User: A binder's helices have to cover exposed hydrocarbon on a protein that also has many polar and acidic side chains, without burying those groups unpartnered. How does that play out on this DUF930 domain-containing protein from Devosia?

Target: MISAMALYAGELLRDPANAQVRQTLPLLGPEERIVQLCNIEALEQIRLSGDKGFPDSLDASAFEETQVADGKLIAPLGAYRSSRGWYYVSFECTPGPDFESVEEFKFRLGDQVPRDLWEAHELIPEDFDDD

Starting minibinder: MEELEKELEELEERFKKSGDPEDLEELLDLVAEFIRKVMEAKKEVERKGASAKAKRIVRKILKKALLLLQVVMVRLNERRREREEREQ

Modelled complex:
């Protein structure tokens, strides 16, 4: 796995444009709050990796359930979407103590998910062409 | 339950038509408010001890709504960055 050198979720959530997201996360159950915070970090890390186009969606539990233990989220096998389709992703995420930022993030970007698995795992291809 | 599914579909259709940062900010607000509505429905289903099917449907709706919130946020941030680069 790659250890992130910079962390972004806190900065993104403090942006006034994203105030509704920041205000919504505390309303979720404790585990779901962590999942959503960590998904924000994961998407930004994937975007900045520059590999497969711009990611716009991530399902952390697409293939295996997420686990929350000892203040850490483990996503053993999820998927993210870009304009080129769906790709495997795995990550580990440690939120800060107030759950408004991420303190540690490690991830691994995998190969494209075989197309015959997309429907079975509810992986919706991108409908929005930017023509 | 069917009303929630219909509302989710309407928000998803609106996303397909939203390109400008202002439209996406408005949609982000609407999706966040919808999530609050779904959270209240989830709480009621759990309080009443509803069937496993009803609980599963509400959880699926919430999952889809959270994915939509995520996609709208990502698109909004992308469009704002693009506008800022053009203005420099």
């Amino acid at each position: 796995m790659i250890s992130a050198m910079a962390l972004y979720a806190g900065e993104l959530l403090r942006d006034p444009a994203n105030a509704q997201v920041r205000q919504t996360l505390p309303l979720l159950g404790p585990e779901e709050r962590i999942v959503q915070l960590c998904n924000i970090e994961a998407l930004e890390q994937i975007r900045l990796s520059g590999d497969k186009g711009f990611p716009d969606s991530l399902d952390a539990s697409a293939f295996e359930e997420t686990q929350v233990a000892d203040g850490k989220l483990i996503a053993p096998l999820g998927a993210y979407r870009s304009s080129r389709g769906w790709y495997y992703v795995s990550f580990e995420c440690t939120p800060g103590p107030d759950f408004e930022s991420v303190e540690e993030f490690k991830f691994r970007l995998g190969d494209q998910v075989p197309r015959d698995l997309w429907e079975a795992h509810e992986l919706i291809p991108e409908d929005f062409d930017d023509d | 339950m069917e009303e929630l599914e219909k509302e989710l579909e309407e928000l998803e259709e609106r996303f397909k038509k939203s390109g400008d940062p202002e439209d996406l900010e408005e949609l982000l607000d609407l999706v966040a408010e919808f999530i609050r509505k779904v959270m209240e429905a989830k709480k009621e289903v759990e309080r009443k001890g509803a069937s496993a099917k009803a609980k599963r449907i509400v959880r699926k709706i919430l999952k889809k709504a959270l994915l939509l919130l995520q996609v709208v946020m990502v698109r909004l941030n992308e469009r704002r960055r693009e506008r800022e680069e053009r203005e420099q």

Model: Every structure and outcome here is a computed prediction, and none comes from an assay. The binder's second helix lies along the target's helical stretch from Gln20 to Leu28. Its third runs between the target's helices and the strand from Asp56 to Asp59.

User: The first round makes Lys16Arg, Leu28Ile and Leu67Ile in the binder. What happens?

Model: The set is computed to be strongly unfavorable. Binder Leu28 rests on the target's Val21, which isoleucine only grazes, perhaps because it branches closer to the backbone. Binder Arg16 keeps the contact with target Phe128, and Ile67 reaches target Asn39. With simultaneous substitutions, no single one can take the blame.

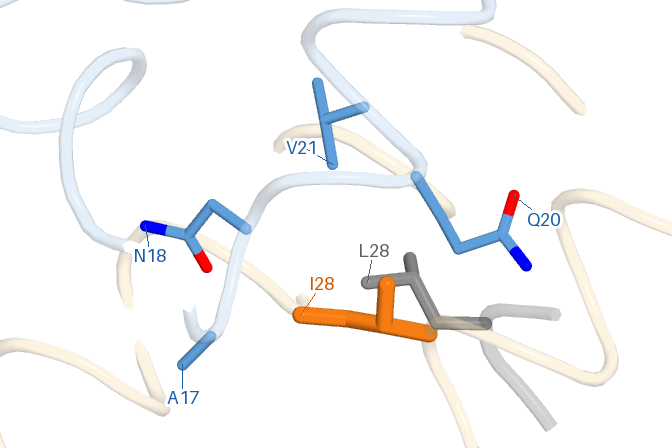
Binder Leu28Ile near target Ala17, Asn18, Gln20 and Val21, with the old side chain gray, the new one orange and target residues blue. Only one of the repeated predictions is pictured each time, with dashes for its possible hydrogen bonds; the description keeps to bonds found in a majority of the models.

User: What about Glu25Lys, Ile35Val and Leu66Tyr?

Model: These are also computed to be very unfavorable. Binder Lys25 hydrogen-bonds to the target's Ala17 backbone, but the shorter Val35 loses target Thr24. Binder Leu66 sits against target Leu28, Glu32 and Gln36, and tyrosine gives up Glu32, suggesting a poorer fit.

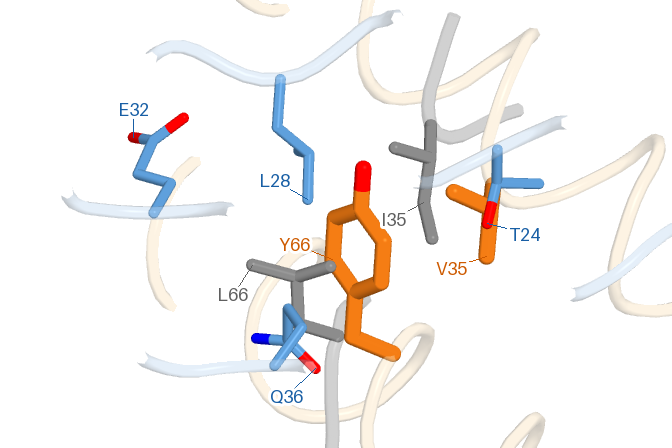
Binder Leu66Tyr and Ile35Val with target Thr24, Leu28, Glu32 and Gln36.

User: And Lys16Tyr, Gln70Glu and Leu76Pro?

Model: The computed effect is unfavorable, and the binder shifts. Its Gln70 hydrogen-bonds to the target's Leu58 backbone; glutamate, which cannot donate a hydrogen bond, loses that link. Proline probably strains the third helix and leaves target Ala17, although binder Tyr16 bonds to target Arg81.

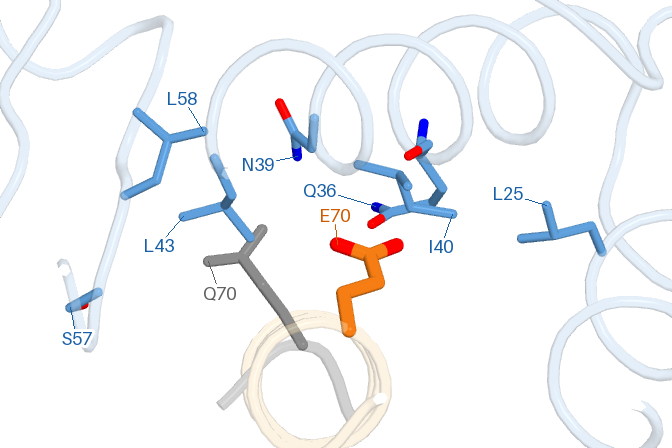
Binder Gln70Glu with target Gln36, Ile40, Leu43, Ser57 and Leu58.

User: How do Phe15Asn, Leu66Phe and Met73Arg fare?

Model: They are computed to be markedly unfavorable. Binder Met73 touches target Asn18, Val21 and Ile40. Arginine loses Ile40 and brings charge to a largely greasy patch, a plausible cost. Binder Phe66 trades target Glu32 for Thr24, while Asn15 hardly reaches the target.

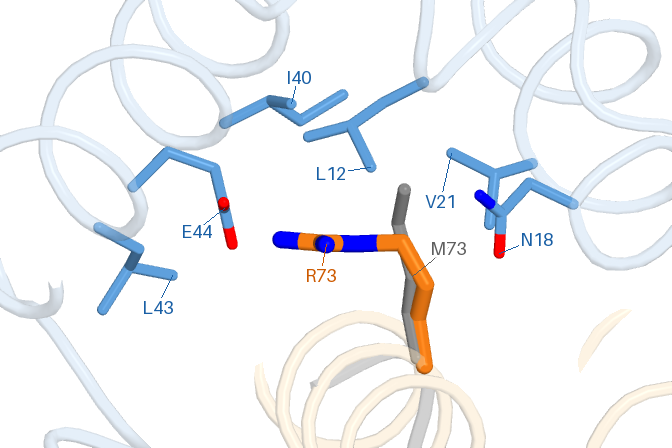
Binder Met73Arg with target Asn18, Val21, Ile40 and Leu43.

User: Suppose the substitutions are Glu25Phe, Lys60Tyr and Met73Leu.

Model: That combination is computed to be unfavorable. Binder Leu73 keeps methionine's partners, and Phe25 settles on target Ala17 as binder Leu76 leaves it. The contacts offer no clear explanation.

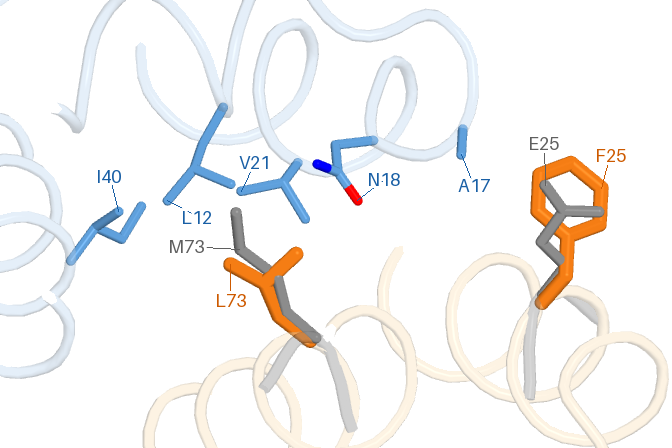
Binder Met73Leu and Glu25Phe with target Ala17, Asn18, Val21 and Ile40.

User: What comes of Leu28Phe, Leu66Val and Arg80Lys?

Model: The change is computed to be unfavorable, with a shifted pose. Binder Phe28 adds target Gln20, but the smaller Val66 loses target Glu32, and Lys80 drops arginine's salt bridge to target Asp15. The starting sequence is still the best design so far.

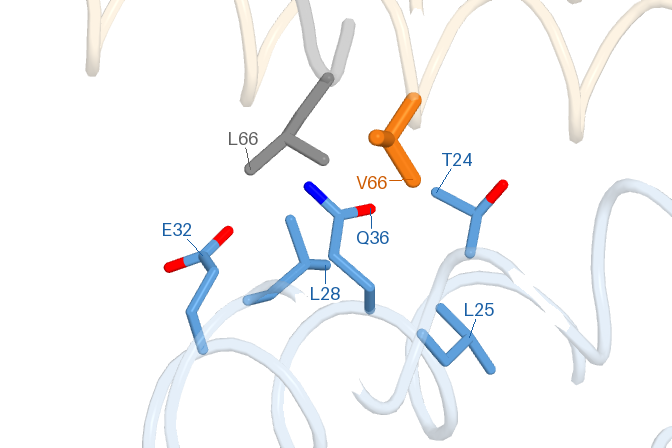
Binder Leu66Val with target Thr24, Leu28, Glu32 and Gln36.

User: What do Asp29Gly, Gln70Leu and Val74Met do?

Model: Together they are computed to be favorable, and all are carried forward. Binder Val74 touches target Asp56, whereas the longer, flexible methionine reaches Leu43, Glu44, Arg47 and Phe54. Binder Leu70 exchanges the backbone hydrogen bond for packing against target Asn39, Ile40 and Leu43, and Gly29 largely withdraws from target Gln20. Better burial of nonpolar surface may account for the gain.

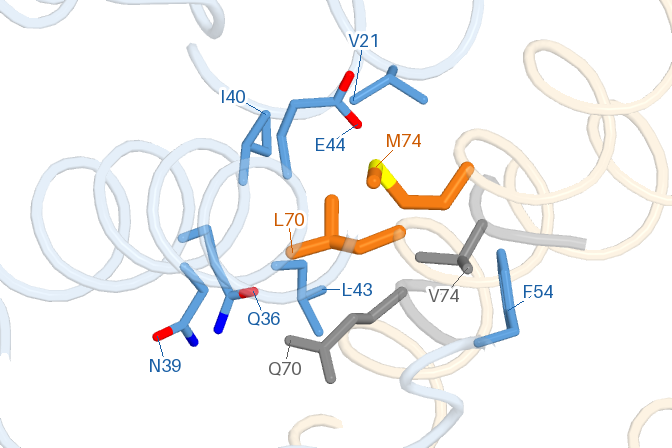
Binder Gln70Leu and Val74Met with target Asn39, Ile40, Leu43, Glu44 and Phe54.

User: From that design, what about Leu70Gln, Leu76Phe and Glu78Gln?

Model: The round is computed to be about neutral, so nothing is kept. Binder Gln70 regains its bond to the target's Leu58 backbone but leaves Asn39 and Ile40, possibly an even trade. Binder Phe76 meets target Ala17, and Gln78 stays on target Phe54.

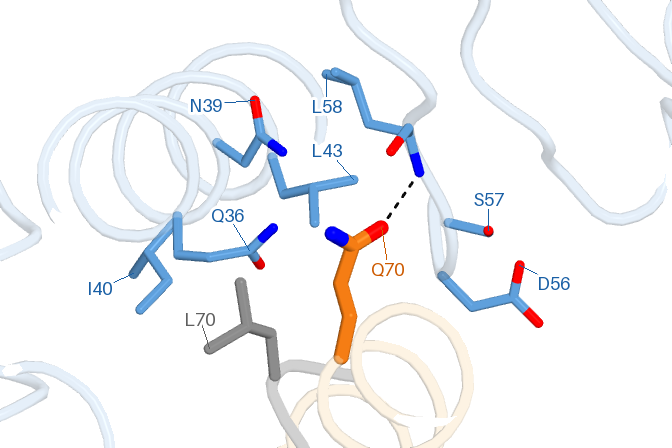
Binder Leu70Gln with target Asn39, Ile40, Leu43, Ser57 and Leu58.

User: And Ile35Ser, Leu70Phe and Leu76Ile?

Model: These are computed to be unfavorable. Binder Phe70 spreads to target Val21, Leu25 and Gln36, yet Ser35 loses target Thr24, and the bridge from binder Lys63 to target Asp59 breaks. Wider contact at one position need not improve the whole interface.

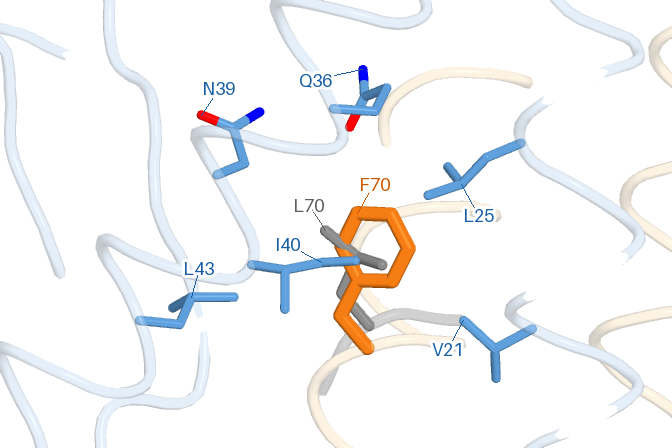
Binder Leu70Phe with target Val21, Leu25, Gln36, Ile40 and Leu43.

User: Where do Lys16Tyr, Leu70Ser and Arg81Gln lead?

Model: To a result computed to be unfavorable. Binder Ser70 hydrogen-bonds to target Gln36 but gives up leucine's packing on Ile40 and Leu43, probably leaving them poorly covered. Binder Tyr16 gains bonds to target Asp56 and Arg81, and Gln81 removes a positive charge near target Arg47, without rescuing the set.

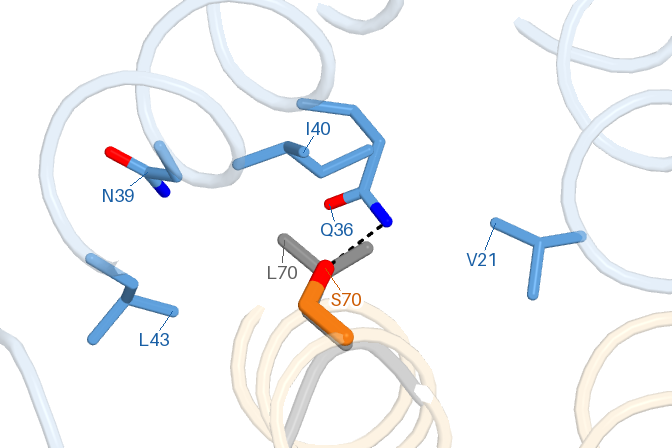
Binder Leu70Ser with target Gln36, Asn39, Ile40 and Leu43.

User: What about Lys16Asn, Lys60Asn and Arg80Thr?

Model: Their computed effect is roughly neutral, and they are not retained. The binder loses salt bridges from Lys16 to target Asp127, Lys60 to target Glu122, and Arg80 to target Asp15. Such peripheral pairs likely add little because water competes for the charges.

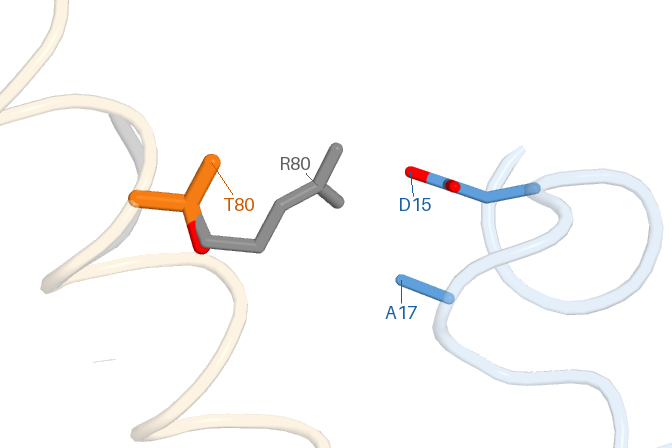
Binder Arg80Thr with target Asp15 and Ala17.

User: How about Leu28Tyr, Val71Asp and Met74Tyr?

Model: They are computed to be unfavorable by a wide margin. Binder Val71 lies against target Asp56; aspartate moves to Ser57, perhaps repelled by the like charge. Binder Tyr74 hydrogen-bonds to target Glu44 but loses Phe54, while Tyr28 keeps leucine's partners.

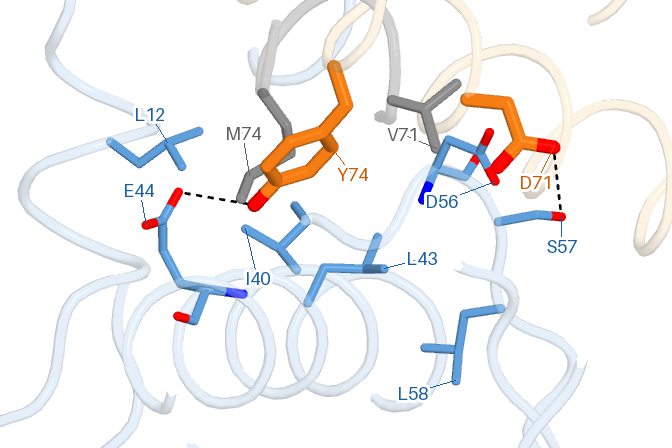
Binder Met74Tyr and Val71Asp with target Leu43, Glu44, Asp56 and Ser57.

User: And Met74Tyr with Leu66Ser and Val71Lys?

Model: This too is computed to be strongly unfavorable, and the pose moves. Binder Ser66 retains only target Gln36, and Tyr74 again misses target Phe54. Binder Lys71 pairs with target Asp127 but approaches the positive target Arg81. Either charge at position 71 leaves target Asp56, so charge may simply suit this spot poorly.

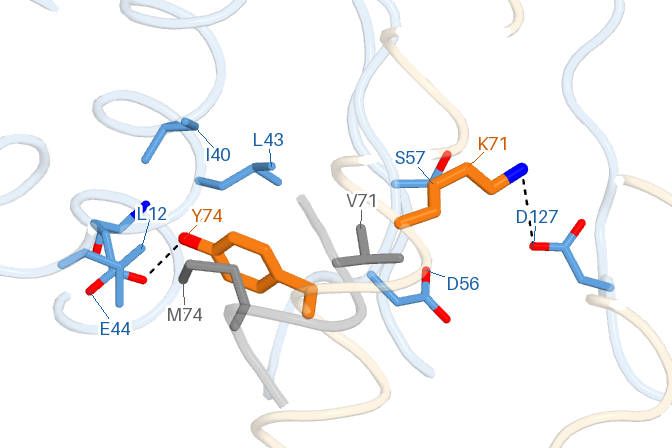
Binder Met74Tyr and Val71Lys with target Leu43, Glu44, Asp56, Ser57 and Asp127.

User: What follows from Ile35Gln, Leu67Trp and Arg75Met?

Model: A large, unfavorable change is computed. Binder Leu67 touches target Ser57 and Leu58, while tryptophan keeps only Leu58. Binder Gln35 and Met75 hold their old partners, but the second helix loses packing on target Gln20 and Leu27. The bulky ring may be nudging the binder away.

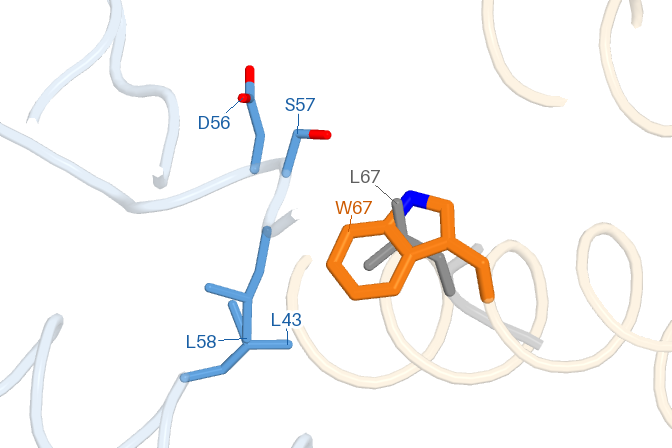
Binder Leu67Trp with target Asp56, Ser57 and Leu58.

User: What about Leu66His, Val71Trp and Glu78Tyr?

Model: The set is computed to be highly unfavorable, and the binder repositions. Its His66 keeps leucine's partners, though with a more polar ring. Binder Trp71 moves from target Asp56 to Ser57, suggesting little room beside the strand, and Tyr78 loses target Phe54.

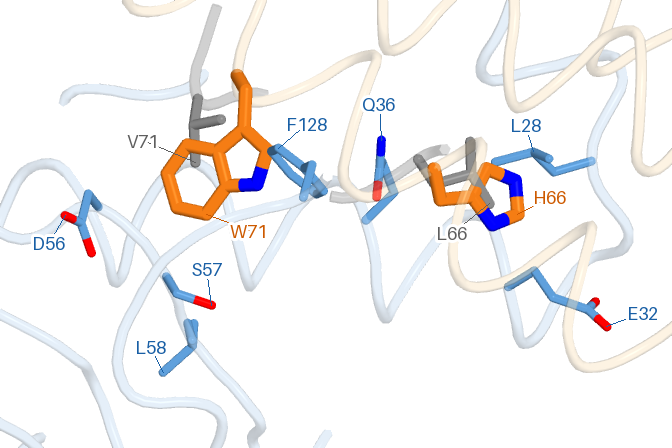
Binder Leu66His and Val71Trp with target Leu28, Glu32, Gln36, Asp56 and Ser57.

User: And Ile35Gln, Met39Glu and Leu76Thr?

Model: Computed binding changes in a sharply unfavorable direction. Binder Met39 covers target Leu27 and Leu28, whereas glutamate merely brushes Leu27, as expected of a charge facing hydrocarbon. Binder Gln35 still meets target Thr24, and position 76 remains marginal.

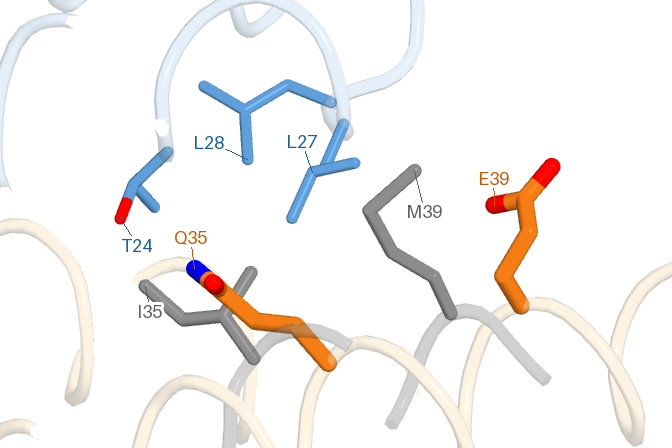
Binder Met39Glu and Ile35Gln with target Thr24, Leu27 and Leu28, the old binder overlaid on the new pose.

User: How do Arg36His, Met39Phe and Lys63Tyr compare?

Model: They are computed to be unfavorable. Binder His36 and Phe39 both touch target Leu27, but Phe39 misses target Leu28, so being nonpolar seems insufficient there. Binder Tyr63 replaces the salt bridge to target Asp59 with packing on target Glu32, which binder Leu66 loses.

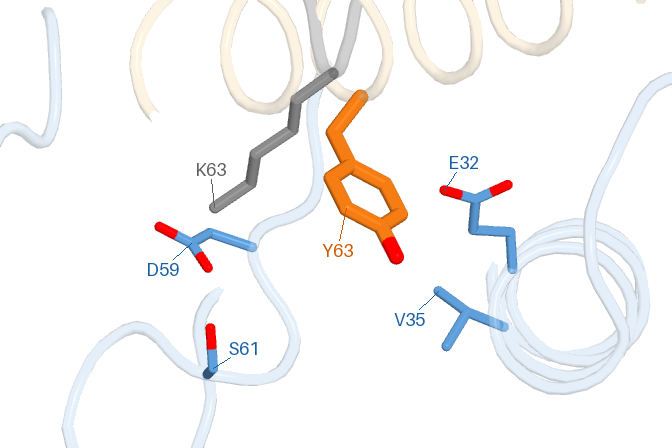
Binder Lys63Tyr with target Glu32, Val35, Asp59 and Ser61.

User: What about Lys64His, Leu70Gln and Val71Ala?

Model: This set is computed to be favorable and becomes the best design so far. Binder Ala71 stays against target Asp56 and adds a hydrogen bond between their backbones. Binder Gln70 bonds to target Gln36 and the Leu58 backbone while touching Leu43, and His64 only skims target Glu122 and Ile124. Glutamine's earlier return came in a neutral round, so the smaller alanine may help by letting the helix approach the strand, though its effect is not isolated.

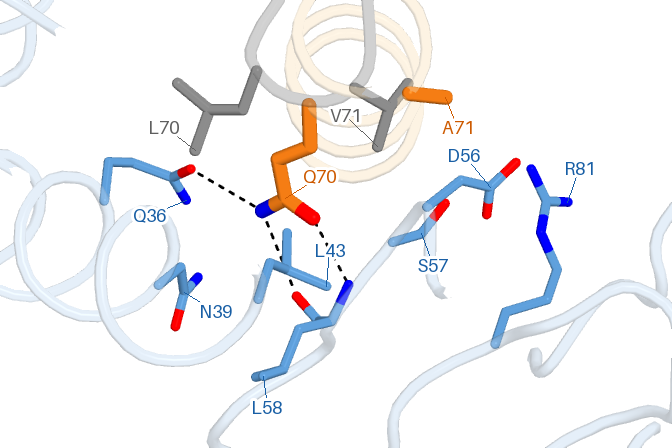
Binder Leu70Gln and Val71Ala with target Gln36, Leu43, Asp56, Ser57 and Leu58.

User: On that background, what do Lys16Met, Gly29Ile and Arg80Ser do?

Model: They are computed to be very unfavorable, with a shift in pose. Binder Met16 and Ser80 lose the bridges to target Asp127 and Asp15, but losing those was tolerated before. More suspect is binder Ile29, which presses on target Gln20 and may displace the helices: binder Met39 and Leu66 both leave target Leu28.

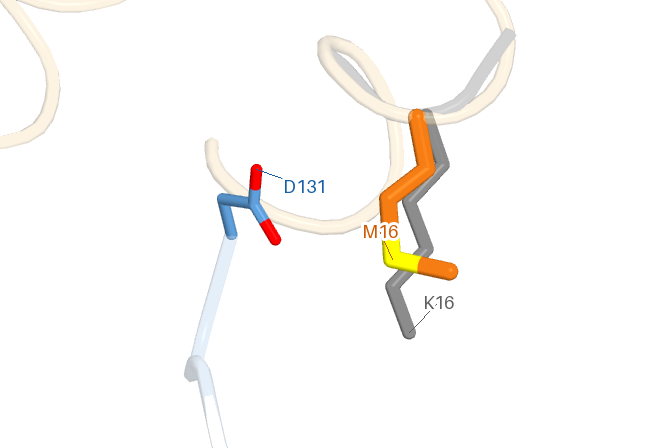
Binder Lys16Met with target Asp131, the old binder overlaid on the new pose.

User: Which design comes out best overall?

Model: The one carrying Asp29Gly, Lys64His, Val71Ala and Val74Met, with Gln70 restored. It is predicted to bind better than the start, with a confidently modelled interface.

Final sequence: MEELEKELEELEERFKKSGDPEDLEELLGLVAEFIRKVMEAKKEVERKGASAKAKRIVRKILKHALLLLQAVMMRLNERRREREEREQ

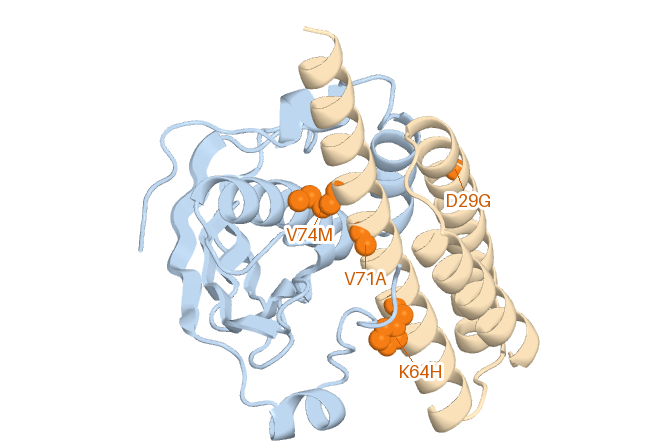
The final complex, with the target pale blue, the binder pale orange and side chains that differ from the start as orange spheres.

User: So what does this target want from a binder?

Model: The predictions favor medium-sized nonpolar side chains over the target's helices, bearing in mind that substitutions always come in groups. That means binder Leu28 on target Val21, Met39 and Leu66 on target Leu28, Met73 on target Val21 and Ile40, and Met74 reaching target Leu43 and Phe54.

Along the target's strand, they favor binder Leu67, a small residue at 71, and a Gln70 that hydrogen-bonds to the backbone, although leucine also serves at 70. Binder Lys63 supplies a partner for target Asp59, while the outer salt bridges from binder positions 16, 60 and 80 look dispensable.

They disfavor charge at binder positions 39, 71 and 73, large rings at 67, 71 and 74, proline within the third helix, and probably a branched side chain at 29. Every replacement of binder Ile35 or Leu66 belongs to a design predicted to bind less well, so both are best kept.